# Designing a minibinder against a Brachybacterium oxidoreductase

A tryptophan stood out at the binding site on this Brachybacterium oxidoreductase, set among strands and loops that offered hydrophobic side chains, exposed backbone and a few acidic groups. A helical minibinder of 82 residues was modelled against it.

Target sequence: MPSASAASRERTKQLFASFPTGVAVLAAQDAQGRWAMPMSTFTVGISLDPPLVSAAFTRSSRTWPHLRSAARIGVSLLGEDQHAVLRRLGGADRAARWEGLEPIVLEGSALVLPGAAAWMLTSLEAVHPAGDHELALLRVLDHGLHAAPRPMIYHRSGLYGRGADLEGPASGS

Starting binder: MPEGLTREEHEELLRRIARRLYREFMREYGGRLTEAERKELERRFKNYANFMASMTYTVEEFAERILRFLRWFLRKAEKARR

Predicted structure:
């Protein structure tokens, strides 16, 4: 039987998951290897000038220290066809995570993933404590948006593609 | 769009521009790279250029990024050898 505290945490997770998000992969490489963190705790539009985004990392993350120390961090906003990427990057075998993935290496050894709906080259602007996480502010140094983006959507622990457009009167084709 | 290039036509235009810029870069600076470095550049450039050509860049924005990538690669290669 879960404790009352465990039940409360589970309800909190369900509440947070009810807010749909995109899925981002933050990645870089260094002398010890390639490091990637897929996440839904990524927010755009923290600032426009300077252009800032945010990402939250658990304090226990084994990947975050490598991203934190990187000169540049690549951000890939995943497309709907990239759900297999999440499975690969979340796998237990660290060496196998990158098999079949051909990341684009950008300046500062930042990594972005082909097929993404958008990409960013970032640098770490600031890190703030946030309970059991650290909140990173990332300055966007360069970016690209796919000409026909089809973003991946994360909602209630499910992955979805972009659905039909919402409309008032019927639109022409 | 009712006028201009389709998305596919624009993307192909950008890829042609990338190939032209690559040839011009290699003509002027290719001799500053080892054979191994030239082969690595060709592979990485192909991946980079294809990815960037799928983005919503103008010709000028695209060309700037292509040239920046090529110059960055040259500097990195020369720094690693010195």

That tryptophan, the target's Trp119, lay against the binder's Phe51, Met52 and Met55. Below, residues numbered above 100 belong to the target, and the others to the binder unless stated otherwise. Every structure here was predicted, and every verdict on binding came from those predictions, with nothing measured. Each variant carried one mutation of the incumbent, the best design so far.

1. Phe69Trp enlarged a ring on helix 3 that only grazed the target's Val105. The variant ranked better and became the incumbent. The new indole hydrogen-bonded to the Val105 backbone, though the gain may have owed as much to a larger, more polar aromatic ring as to that particular bond.

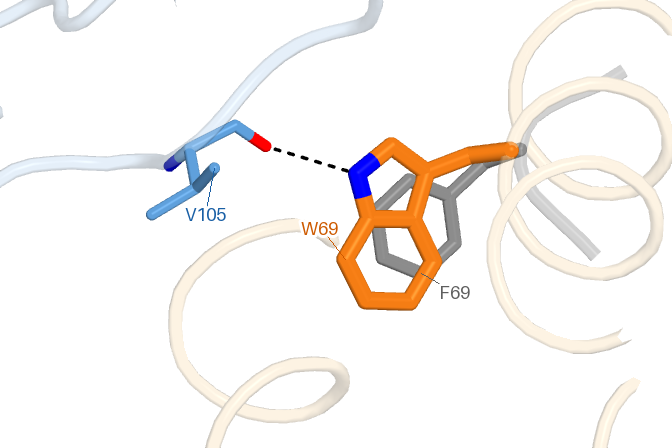
Phe69Trp beside Val105, with the old side chain in gray, the new one in orange and the target in blue. Throughout, dashed lines are the polar contacts of just the one model drawn; some don't hold up in repeat predictions, and the text doesn't count them.

2. Arg65Asn replaced a helix 3 arginine that formed a salt bridge with Asp142. It came out far behind in the prediction. Short and neutral, asparagine scarcely reached the aspartate, and Thr56 lost a hydrogen bond to the Leu145 backbone. The missing charge pair was the likely cause.

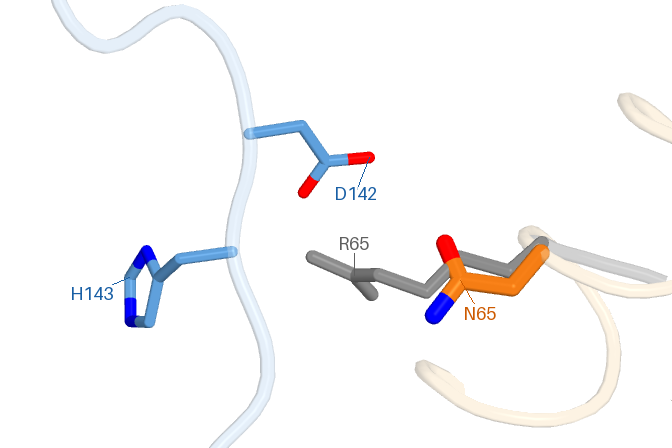
Arg65Asn with the target's Asp142 and His143.

3. Met55Val altered the loop after helix 2, where methionine rested against Trp119, Gly144, Leu145 and His146. The modelled interface deteriorated sharply. Valine kept only Trp119, and the hydrogen bonds from Ser54 to Ala147 and Thr56 to Leu145 disappeared, although Arg65 and Arg68 gained contacts. A branched side chain may have distorted the loop.

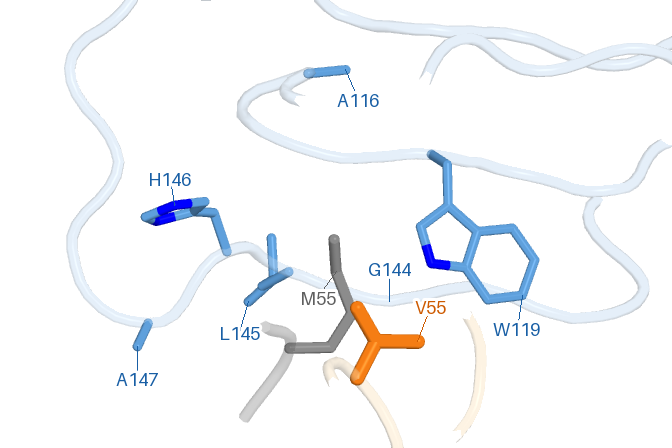
Met55Val among the target's Ala116, Trp119 and Gly144 through Ala147.

4. Ser54Gln lengthened a residue at the end of helix 2 whose backbone hydrogen-bonded to that of Ala147. The mutation was predicted to stabilize the complex and was carried forward. Glutamine kept the same bond, while Thr56 lost one of its bonds to Leu145, so the contacts did not explain the gain.

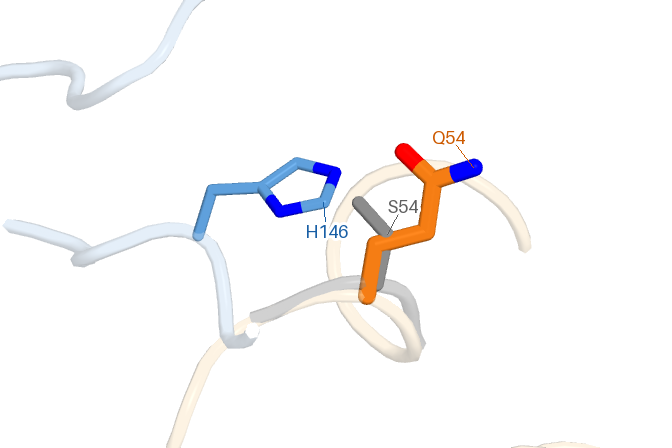
Ser54Gln near the target's His146.

5. Arg68Tyr exchanged a helix 3 arginine that made salt bridges with Glu107 and Asp142. The variant ranked about level, and the incumbent stayed. Tyrosine lay against Glu107 and hydrogen-bonded to it, which may have offset the lost charge pairs.

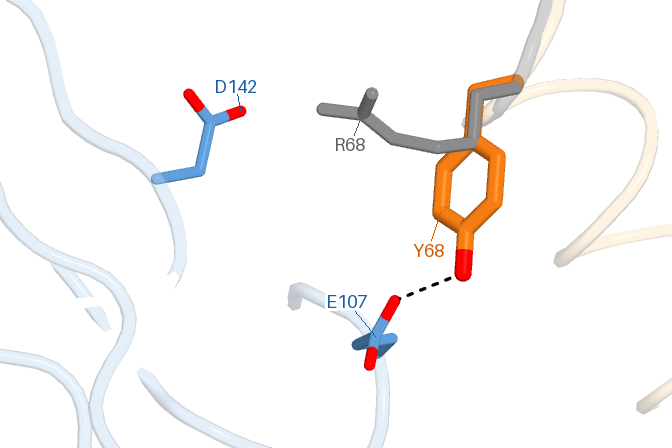
Arg68Tyr with the target's Glu107 and Asp142.

6. Trp69Tyr swapped out the indole that bonded to the Val105 backbone. The prediction hardly moved, and tryptophan was retained. Tyrosine only brushed Val105, and the salt bridges from Arg43 to Glu102 and Arg68 to Glu107 also went, suggesting that neither they nor the indole's hydrogen bond were essential.

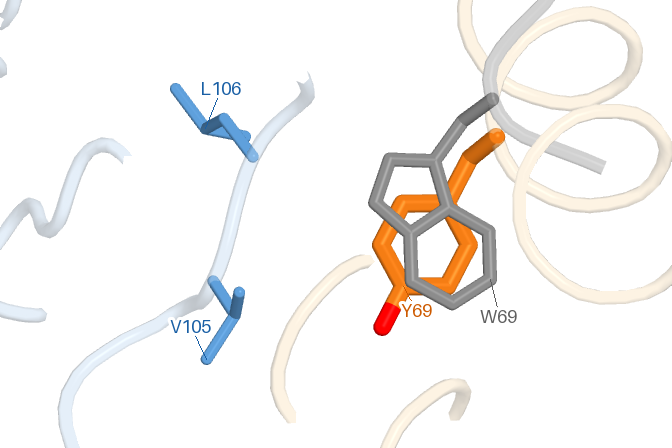
Trp69Tyr beside the target's Val105 and Leu106.

7. Phe51Lys put a charge on helix 2 where a ring had nestled against Ile104, Pro114 and Trp119. It was far inferior by the score. The binder could no longer be placed reliably, leaving no new contacts to interpret. This hydrophobic patch probably could not compensate for stripping water from a charged amine.

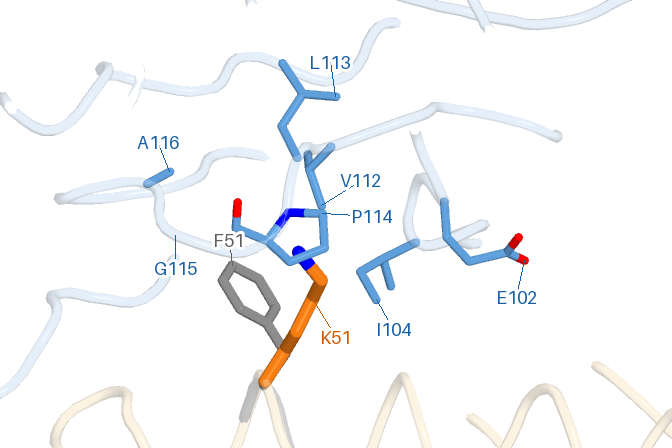
Phe51Lys, laid onto the earlier design's pose, with the target's Glu102, Ile104 and Val112 through Ala116.

8. Arg65Ala cut the salt-bridge partner of Asp142 down to a methyl group. The variant ranked far worse. Alanine had no lasting contact with the target, Tyr57 came off Gly144, and Arg68 lost its bridge to Glu107. Together with the asparagine result, this suggested a need for both reach and positive charge.

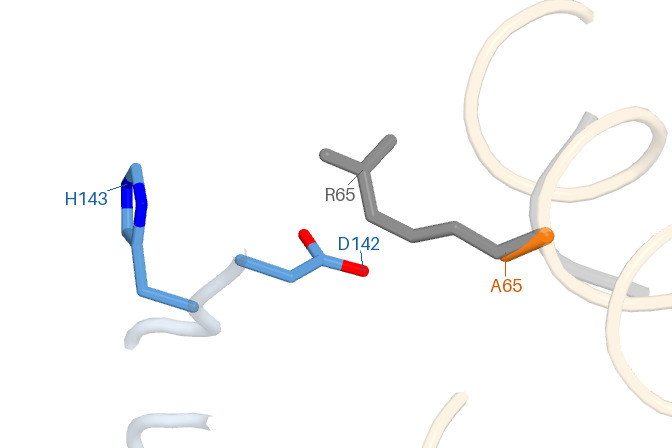
Arg65Ala with the target's Asp142 and His143.

9. Gln54Trp brought a bulky ring to the position that paired with the Ala147 backbone. It was predicted to destabilize the complex greatly. Tryptophan lay against Gly115, Ala116 and His146 and hydrogen-bonded to the histidine, but the Ala147 bond vanished. Met55 also lost His146, and Arg7 on helix 1 left Ala147 and Ala148. Despite some gains elsewhere, the ring seemed to displace more useful contacts than it supplied.

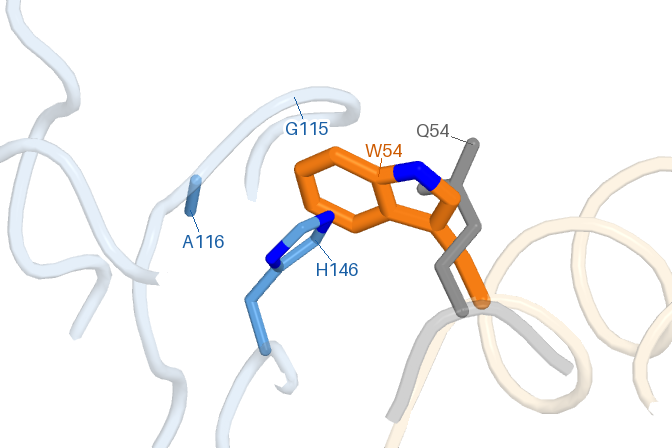
Gln54Trp with the target's Gly115, Ala116 and His146.

10. Tyr57Leu replaced a loop tyrosine that hydrogen-bonded to the His143 backbone and covered Gly144. This variant fell far behind in the prediction. Leucine found no consistent partner, plausibly because it lacked both the flat ring to lie over glycine and a hydroxyl to bond with the backbone.

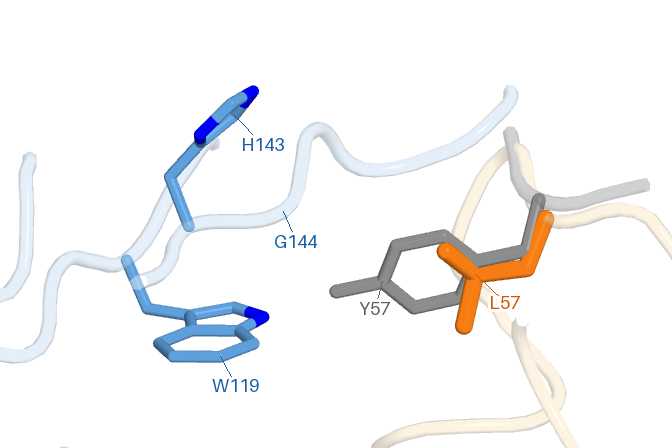
Tyr57Leu near the target's Trp119, His143 and Gly144.

11. Tyr57Asp substituted a short acid for the same tyrosine at His143 and Gly144. It ranked worse than the incumbent. Aspartate did not hold any contact, and the backbone pairings of Gln54 and Thr56 were lost, though Arg65 gained a bond to His143. Polarity alone apparently could not replace the long aromatic side chain.

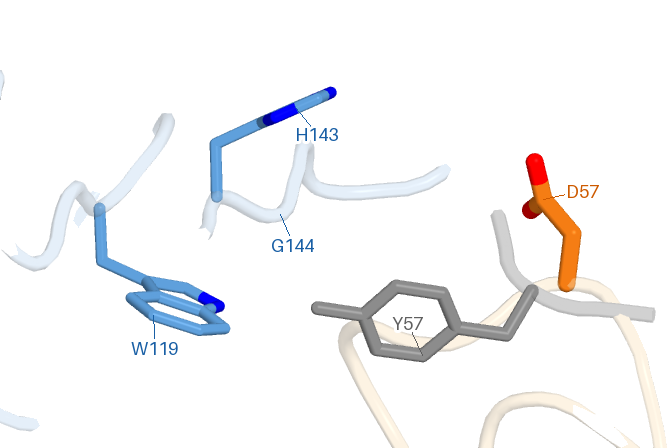
Tyr57Asp near the target's Trp119, His143 and Gly144.

12. Met55Leu placed a similarly sized hydrophobic residue where methionine touched Trp119 and Gly144 through His146. By the score, the result was far inferior. Leucine touched all the same residues, so the contacts offered no explanation. As with valine, branching may have fitted poorly here.

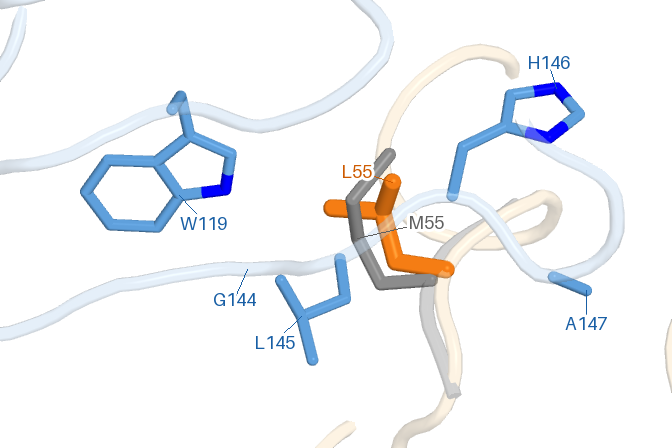
Met55Leu among the target's Trp119 and Gly144 through Ala147.

13. Arg44Leu changed a helix 2 arginine that sat near the target's Arg34, another positive residue. The modelled interface improved, and this variant became the incumbent. Leucine settled against Val105, while Arg68 gained packing against Glu107 and Trp72 against Gly108. Relief of charge repulsion and a hydrophobic match to valine may both have helped.

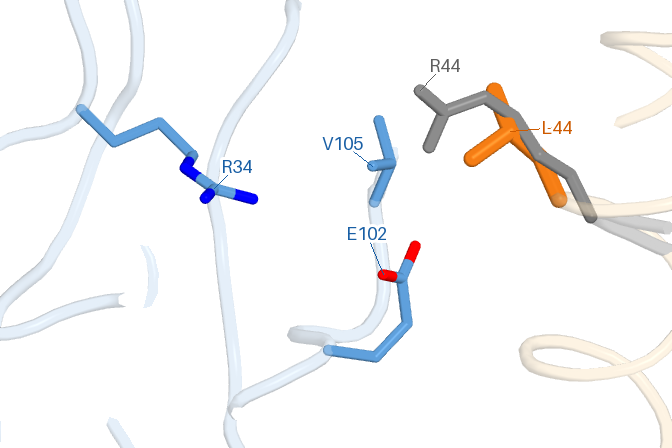
Arg44Leu with the target's Arg34, Glu102 and Val105.

14. Leu44Glu turned the leucine resting on Val105 into an acid. The variant came out behind in the prediction, so leucine stayed. Glutamate merely skimmed the target's Arg34, Pro103 and Val105, and Trp72 lost Gly108. No salt bridge formed with that arginine, and hydrophobic packing appeared the better use of this position.

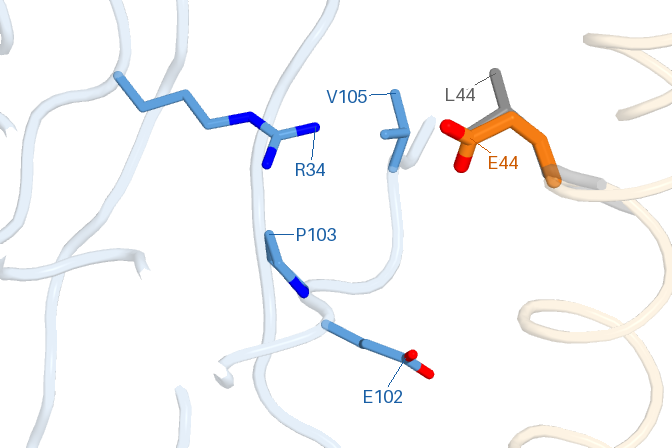
Leu44Glu with the target's Arg34, Glu102, Pro103 and Val105.

15. Met55Ala removed most of the side chain spanning Trp119 and Gly144 through His146. The ranking was essentially unchanged, and methionine was kept. Alanine touched only Trp119, as valine had, but the neighboring backbone bonds survived. Avoiding a branched side chain therefore seemed to matter more than filling the space.

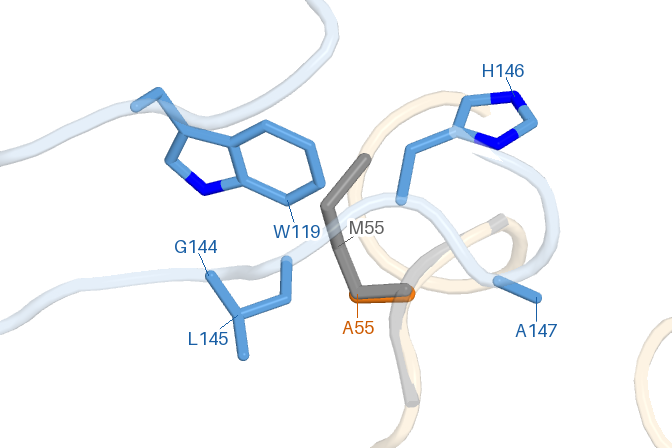
Met55Ala among the target's Trp119 and Gly144 through Ala147.

16. Tyr48Met traded a helix 2 ring lying against Ile104 and Leu106 for a flexible chain. It roughly tied with the incumbent and was not adopted. Methionine retained only Ile104, perhaps enough hydrophobic contact for this position.

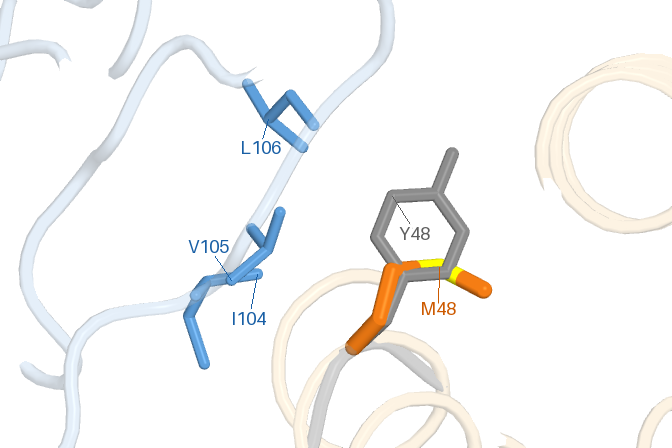
Tyr48Met beside the target's Ile104, Val105 and Leu106.

17. Gln54Leu gave a nonpolar side chain to the residue paired with the Ala147 backbone. The modelled interface held steady, and glutamine remained. Leucine preserved the backbone hydrogen bond, suggesting that the glutamine amide was dispensable.

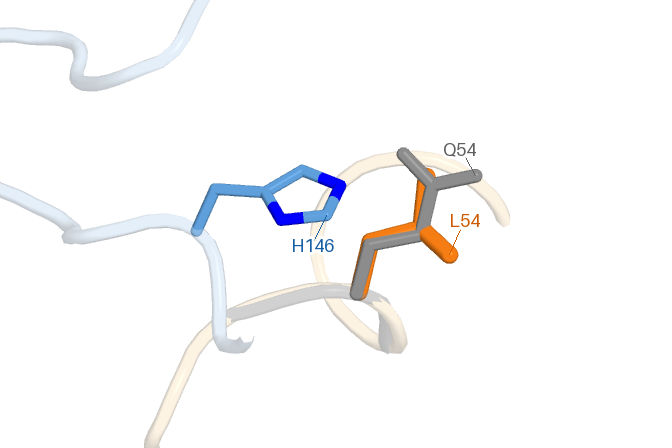
Gln54Leu near the target's His146.

18. Gln54Trp again replaced the glutamine paired with Ala147, now with Leu44 present. The variant ranked worse and was set aside. Tryptophan leaned on His146, and although Thr56 regained a bond to Leu145, the Ala147 bond was lost, Met55 left His146 and Arg7 left Ala148. Crowding was again the likely reason.

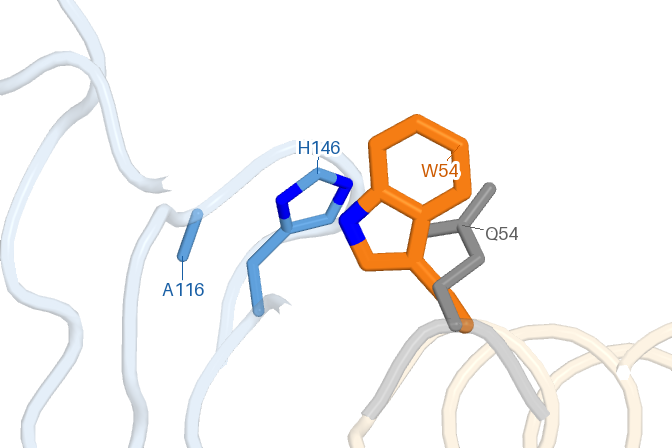
Gln54Trp with the target's Ala116 and His146.

The best design overall was Arg44Leu/Ser54Gln/Phe69Trp. It ranked far better than the starting binder, and its interface was predicted with confidence.

Final binder: MPEGLTREEHEELLRRIARRLYREFMREYGGRLTEAERKELERLFKNYANFMAQMTYTVEEFAERILRWLRWFLRKAEKARR

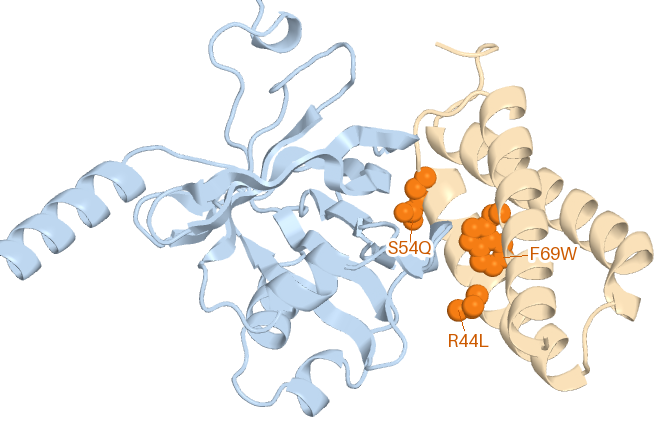
The final complex, with the target in pale blue, the binder in pale orange and the Arg44Leu/Ser54Gln/Phe69Trp side chains as orange spheres.

Against this target, the predictions favored a hydrophobic face on helix 2. Phe51 covered Ile104, Val112, Pro114 and Trp119 in the final model, and lysine was a very poor substitute. At position 44, leucine against Val105 was preferred to arginine or glutamate, while position 48 accepted tyrosine or methionine. On helix 3, they favored Arg65 paired with Asp142, and tryptophan or tyrosine at position 69. Position 68 could trade its charge for a tyrosine's packing and hydrogen bond.

Between those helices, the predictions favored backbone pairing from positions 54 and 56 to the target's Ala147 and Leu145, with glutamine or leucine at 54, unbranched methionine or alanine at 55, and tyrosine at 57. The choices they disfavored were charge at 44 or 51, tryptophan at 54, valine or leucine at 55, a shorter nonaromatic residue at 57, and a short neutral one at 65.